# A helical minibinder against an archaeal ArsR family regulator

The site on this archaeal ArsR family transcriptional regulator posed a problem of mixed chemistry. Its helices presented leucine, isoleucine, valine and methionine side chains interspersed with charged groups. A binder had to cover the nonpolar surface without stranding those charges away from water or a partner.

Target sequence: MDEKPLLERILRKLEKIEAMLFDMESRISVLEKALSIESDPILKRALTLAKVEVGLVYNLLDNVDVISKLPTVFRDDISIAIILSLLEGPKNISQITEDVKRMRGKSSRRIISEKLAQMETIGIVKSYRVGPSKYYELRIKRR

The starting design was a three-helix minibinder of 69 residues: SRSERLREILRRQARASSEIFASDSEDALARFPSNQSAFLEAIAGVGFGEEGRRAFESLSRASRDRFSR

Backbone model:
Amino acid sequence: MDEKPLLERILRKLEKIEAMLFDMESRISVLEKALSIESDPILKRALTLAKVEVGLVYNLLDNVDVISKLPTVFRDDISIAIILSLLEGPKNISQITEDVKRMRGKSSRRIISEKLAQMETIGIVKSYRVGPSKYYELRIKRR
Amino acid sequence: SRSERLREILRRQARASSEIFASDSEDALARFPSNQSAFLEAIAGVGFGEEGRRAFESLSRASRDRFSR
């Protein structure tokens, strides 16, 4: 078994990815500064998604437990629809369910609740309460 | 319209990102850089004035030089 050449290749790839992440954060900052994102909510949503994507890759680099769970969460279109719904801001389960129904033509509150719980466990979303209502929002990792 | 182009770019990227992160981590790490770069370039192509585009291109050039190996 030849582990040294493989390990060196993996480490070189990881160093390259970390450097690319720094570059991407800089490019996002340039876009935020150069664009009037306050006056364009769709543009703000797009840059929010870019930040979430960077955060997911940092998690892949730093957290083996998250890495093992990501493929199971992202195997279907429901996860895509939930992410798109939450890019607009925090929402409760009823609002998310309605958005998913609008996007996909059908939805199940039970399935969406299960997906949200999975996403919360791996750190893609977080939840909090306002009175009796539970709200979900995308977790944006700060560097 | 600009709004329609941004919505399509956003929808397409959310789908691509979900598919990338549904794969194993080595595959996700391999696929992410080019996918993210294309996403940011699409945003820049729709959303920039000339000053912002020049700043974005300058930063991209410096990053490519730094990562050349």

All structures and outcomes described here came from computation, and no affinity was measured. Each variant was built on, and compared with, the best design up to that point, termed the template. Mutated positions always belong to the binder.

## Contacts across the three helices

The first variant combined L to Q at position 6, L to R at position 59 and R to E at position 66. Binder L6 had rested on target L43 and binder L59 on target V30, while position 66 had no stable partner. The mutant looked like a step backward in predicted binding. Its placement was uncertain, so no new contacts could be assigned. Replacing two leucines with polar residues may have weakened the nonpolar contacts of helices 1 and 3.

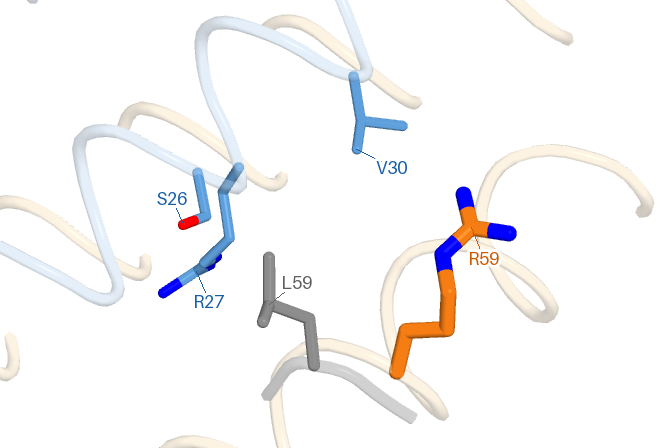
L to R at position 59 near target S26, R27 and V30, with the old side chain gray, the new one orange and target residues blue. In every panel, a dashed line is a polar contact in that particular model; the discussion ignores those that don't recur across predictions.

In helix 2, Q to E at position 36 accompanied E to K at position 41 and I to A at position 43. Binder Q36 had touched target M24 and hydrogen-bonded to the backbone of target A50, binder E41 had paired with target R27, and binder I43 had met target A46. This variant was predicted to bind far less avidly than the template. No reliable complex emerged. Glutamate cannot donate the amide's hydrogen bond, lysine could repel the arginine, and alanine covers less surface, so any of the three might have contributed.

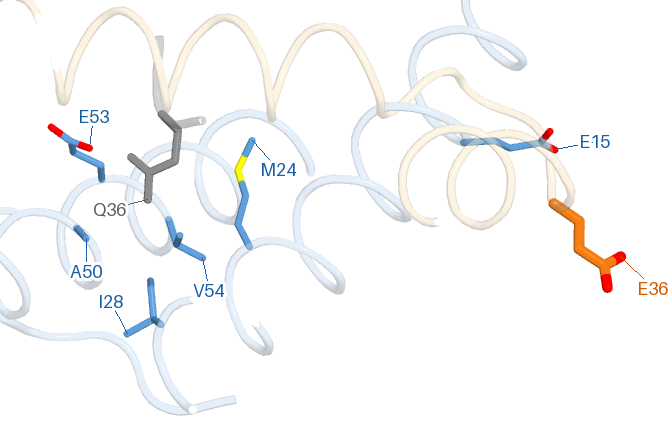
Q to E at position 36, superposed on the earlier pose, near target M24, A50, E53 and V54.

L to E at position 10, A to L at position 22 and R to Y at position 69 were tested together. The original residues had respectively contacted target R45, A46 and L49, leaned on target F74, and grazed target R12. The substitutions gave a much weaker predicted binder, with no dependable orientation. A carboxylate against largely nonpolar surface was one plausible cause.

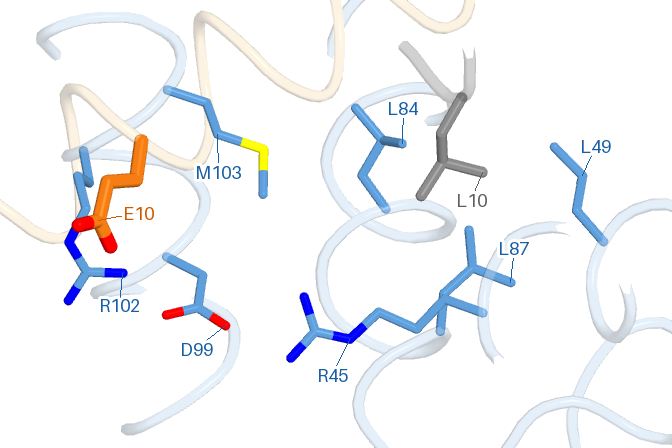
L to E at position 10, superposed on the earlier pose, near target R45, L49, L84 and L87.

Three phenylalanines were replaced in one variant: F to M at position 21, F to Y at position 48 and F to A at position 67. The first had covered target L56, V57, L60 and F74, the second target L31, A34 and L35, and the third target A19, M20 and D23. The prediction was a large setback, and the binder could not be confidently placed. Losing two rings and adding a hydroxyl to the third may have disturbed several hydrophobic patches at once.

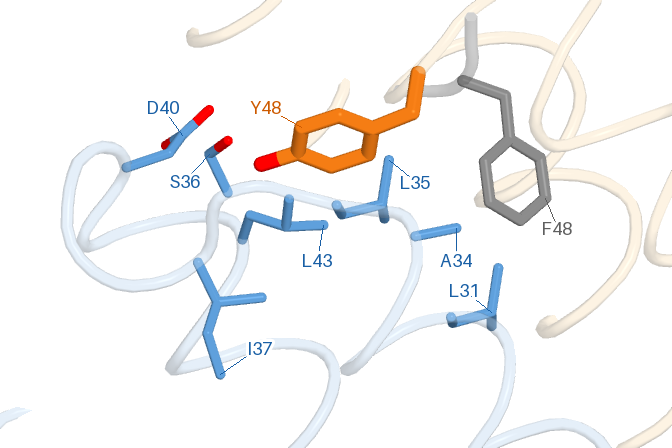
F to Y at position 48, superposed on the earlier pose, near target L31, A34 and L35.

Another variant carried F to L at position 21, F to L at position 32 and R to F at position 66. Binder F21 had occupied the patch around target F74, and binder F32 had spanned target L21, M24, E53, V54 and V57. Position 66 lacked a steady contact. Binding was expected to be far less avid, and the modelled geometry was unreliable. Leucine preserved hydrophobicity, so ring size and shape may have mattered, although no mutation was isolated.

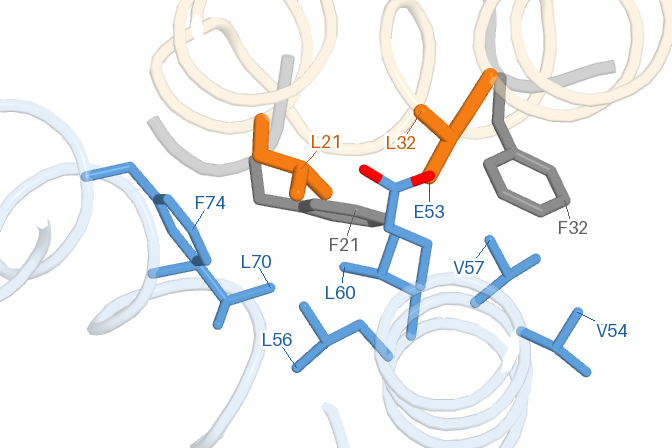
F to L at positions 21 and 32 near target E53, V54, L56, V57 and F74.

## Helix 2 and the loop after it

A to L at position 28 altered a residue that had only brushed target L60. The substitution produced a much stronger predicted binder and became the template. Binder L28 now sat firmly against target L60, while binder F21 lost that contact and binder L59 left target V30. The longer side chain probably filled nonpolar space that alanine could scarcely reach.

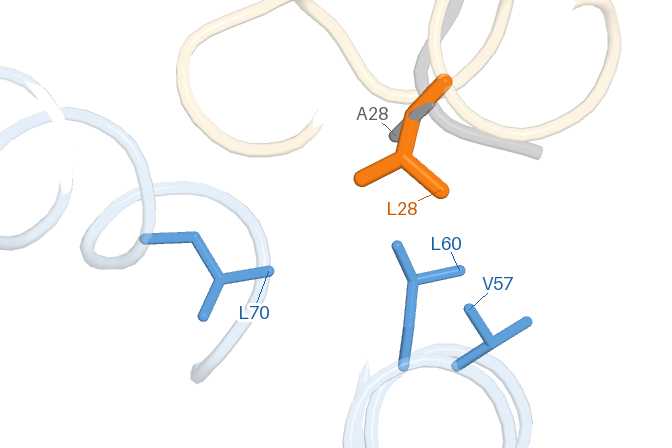
A to L at position 28 near target V57, L60 and L70.

F to L at position 48 was tested alone, in the loop that lay over target L31, A34 and L35. In prediction, the mutant looked like a step down. Leucine kept the same partners, but helix 3 contacts shifted, with binder L59 meeting target R27 and binder S60 losing its packing there. The smaller side chain may have fitted less well in this background, though the contacts offered no clear explanation.

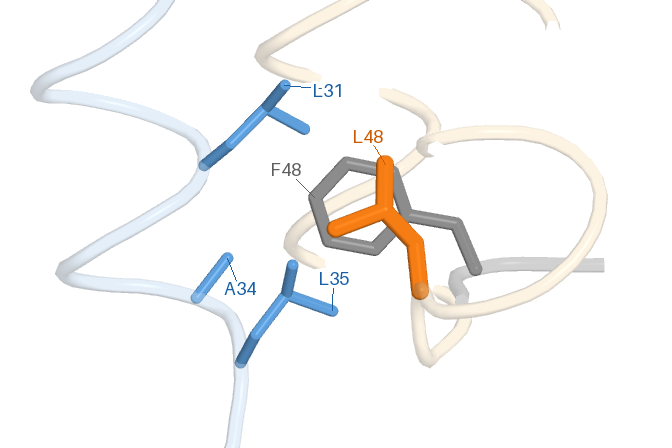
F to L at position 48 near target L31, A34 and L35.

S to Q at position 18 was combined with L to I at position 29 and A to W at position 44. Binder S18 had lightly touched target F74 and I80, binder L29 had met target I17, and binder A44 had skimmed target L31. The variant was modelled as binding far less avidly and found no trustworthy pose. Larger residues may have crowded positions 18 and 44, and β-branched isoleucine suits helices less well than leucine.

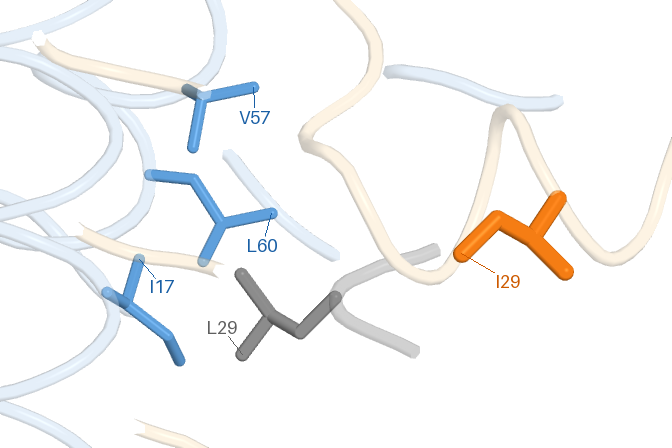
L to I at position 29, superposed on the earlier pose, near target I17, V57 and L60.

A related variant carried L to R at position 29, I to V at position 43 and A to V at position 44. These positions had respectively contacted target I17, target A46 and L47, and, faintly, target L31. A much weaker predicted binder resulted, leaving its contacts undetermined. Arginine brought charge to a nonpolar contact, and adjacent valines may have destabilized the helix.

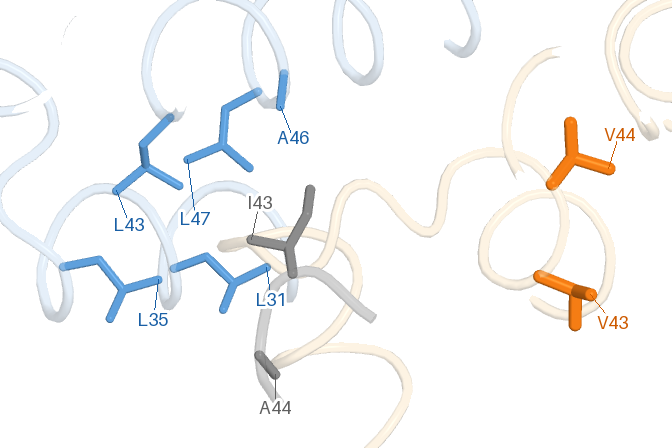
I to V at position 43 and A to V at position 44, superposed on the earlier pose, near target L31, A46 and L47.

L to K at position 40 was paired with F to H at position 67. Binder L40 had nestled among target R27, I28 and L31, and binder F67 had lain on target A19. The computed result was a large step backward, without a credible docked structure. Lysine would have placed a positive charge beside both an arginine and aliphatic side chains, although the histidine could also have contributed.

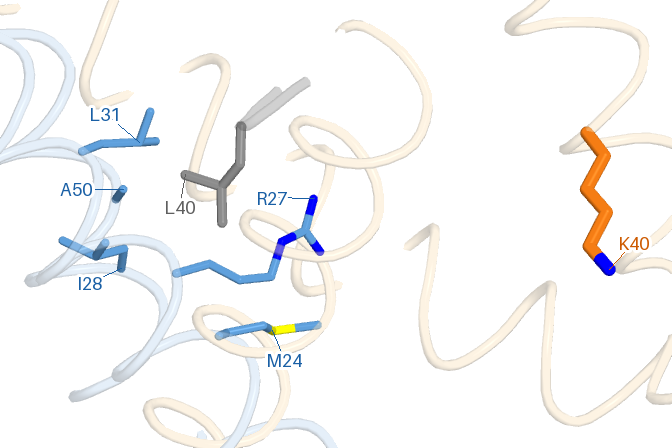
L to K at position 40, superposed on the earlier pose, near target R27, I28 and L31.

F to L at position 48 reappeared alongside S to P at position 25 and S to N at position 37. Binder F48 had covered target L31, A34 and L35, binder S25 had touched target I67, and binder S37 had hydrogen-bonded to target R27. This variant was predicted to bind more avidly, and all three mutations entered the template. Binder L48 and N37 kept those partners, P25 had none, and binder R66 gained a salt bridge to target D23. Since the leucine alone had been unfavorable, the gain probably depended on one or both accompanying mutations. Proline may have steadied the start of helix 2.

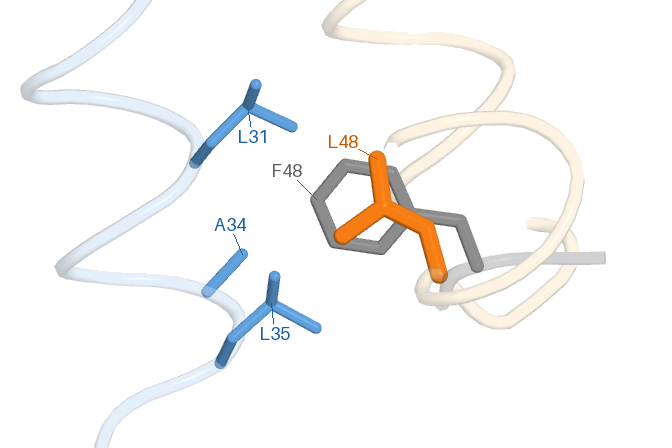
F to L at position 48 near target L31, A34 and L35, with the old binder superposed on the new pose.

## Helix 1 and the turn into helix 2

E to M at position 26 changed a residue with no persistent contact, and L to V at position 28 changed one that met target L60. Predicted binding was about equal to that of the template, which was retained. Binder M26 reached target L84, and binder V28 still touched target L60. Valine may have sufficed there, or the two effects may have cancelled.

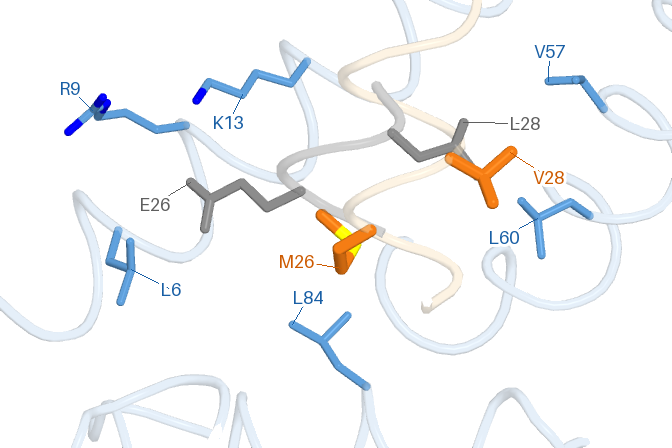
L to V at position 28 and E to M at position 26 near target V57, L60 and L84.

L to M at position 10 replaced the leucine lying against target R45, A46 and L49. The mutant looked like a wash in prediction and was not carried forward. Methionine kept target R45 and A46 but lost L49, and a few contacts elsewhere lapsed. A flexible nonpolar side chain of similar size apparently served well enough.

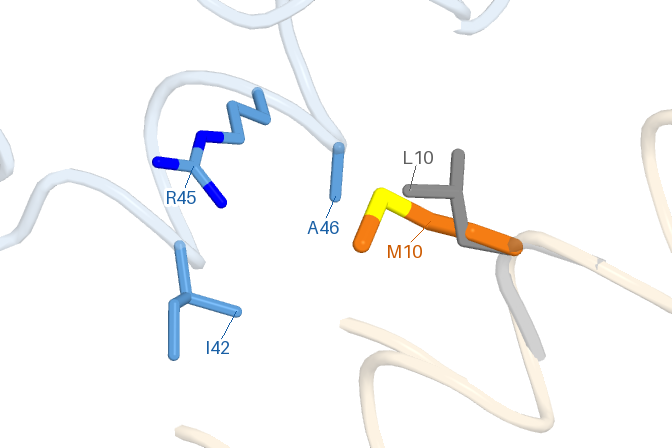
L to M at position 10 near target I42, R45 and A46, with the old binder superposed on the new pose.

D to Y at position 24 and E to Q at position 26 removed acidic residues that had no steady target partners. The variant was expected to bind far less avidly, and its position was unresolved. The original contacts did not explain this. Because position 26 had already lost its charge without a net penalty, the tyrosine may have been responsible, perhaps by disturbing the turn.

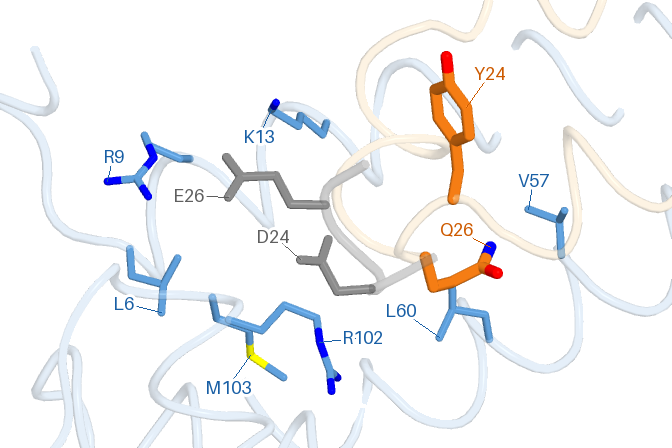
D to Y at position 24 and E to Q at position 26, superposed on the earlier pose, near target R9, K13 and L60.

## The surfaces around target R27 and E53

S to R at position 34 was combined with L to F at position 59. Binder S34 had no regular partner, whereas binder L59 had contacted target R27 and V30. The pair yielded a stronger predicted binder, which became the template. Binder R34 remained unengaged, and binder F59 lay against target R27, where a ring can interact favorably with arginine. Elsewhere, binder A22, P25 and L29 gained target F74, I10 and L14, respectively, while contacts including the salt bridge to target D23 were lost. The benefit may thus have reflected a wider repositioning and could not be assigned to either mutation.

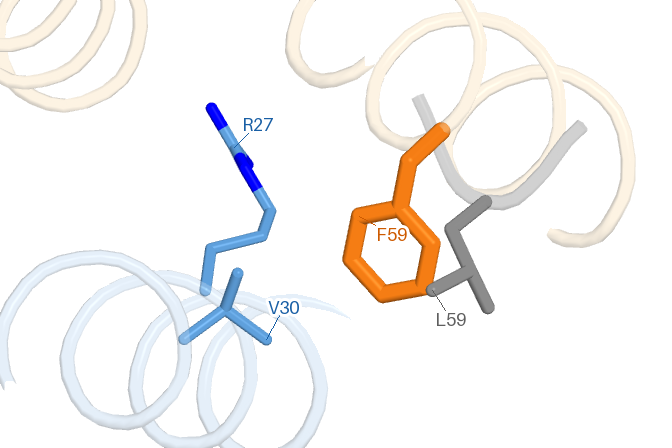
L to F at position 59 near target R27 and V30.

Q to L at position 13 accompanied F to L at position 67. Binder Q13 had touched target L49 and hydrogen-bonded to target E53, and binder F67 had covered target A19 and D23. Computationally, the mutant was a major step back, with no well-defined binding mode. Leucine at position 13 may have left the target carboxylate short of a partner, and the loss of the ring could have added to the cost.

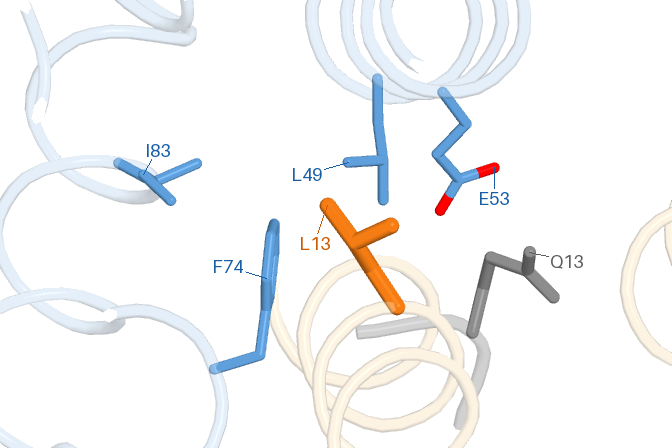
Q to L at position 13, superposed on the earlier pose, near target L49 and E53.

E to D at position 26, F to R at position 39 and S to W at position 60 were introduced together. In this template, binder E26 had formed salt bridges with target R9 and K13, binder F39 had covered target A46, L49 and A50, and binder S60 had hydrogen-bonded to target R27. The variant was predicted to bind less avidly and was set aside. Binder D26 kept the salt bridges, and binder W60 lay along target D23, S26 and R27. Binder R39 paired with target E53 but gave up A46 and L49, while binder Q13 lost its bond to that glutamate. The new ion pair probably did not repay the lost packing and hydrogen bonds.

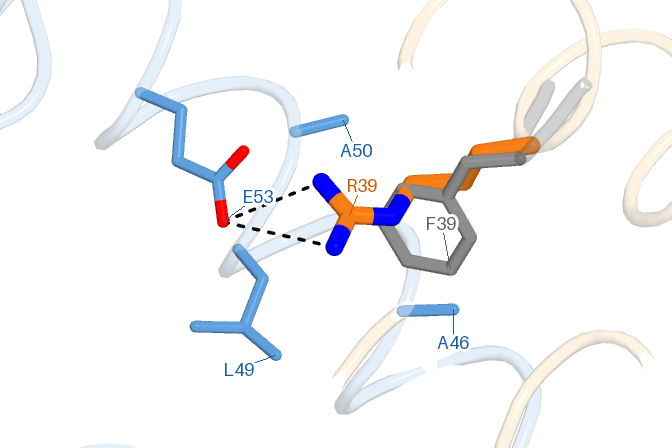
F to R at position 39 near target A46, L49, A50 and E53.

## What the predictions favored at this site

The best design overall carried S to P at position 25, A to L at 28, S to R at 34, S to N at 37, F to L at 48 and L to F at 59. Its predicted binding was far better than that of the starting design, and its modelled interface was confident.

Final sequence: SRSERLREILRRQARASSEIFASDPEDLLARFPRNQNAFLEAIAGVGLGEEGRRAFESFSRASRDRFSR

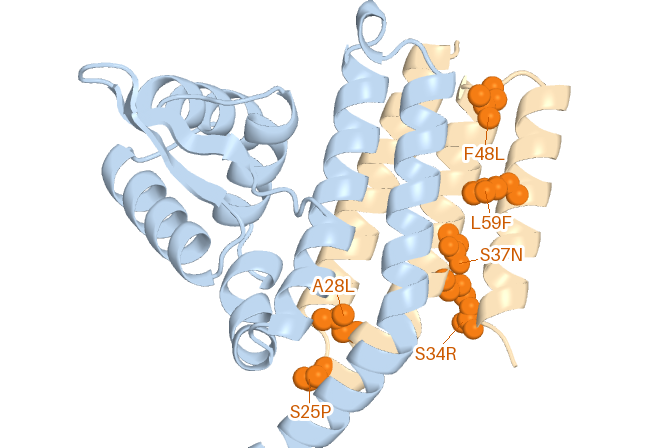
The final complex, with the target pale blue, the binder pale orange and side chains differing from the start as orange spheres.

The predictions favored a broad hydrophobic face. Binder F21 and F32 covered the region around target V57, binder L10, F39 and I43 surrounded target A46, and binder L40 met target I28 and L31. In helix 3, binder F59 lay against target R27 and binder F67 against target A19 and D23. The clearest single gain came from a larger aliphatic residue at position 28, which first contacted target L60 and finally target I67. Position 10 tolerated methionine, whereas leucine at position 48 was carried forward only with other mutations.

The favored designs also supplied polar partners. Binder Q13 and S17 hydrogen-bonded to target E53, binder Q36 to the backbone of target A50, and binder N37 and S60 to target R27.

The predictions disfavored variants that put charge at binder positions 10, 29, 39 or 40, removed the rings at 21, 32 or 67, or replaced the amides at 13 or 36. These mutations all came in combinations, so their individual costs remained uncertain.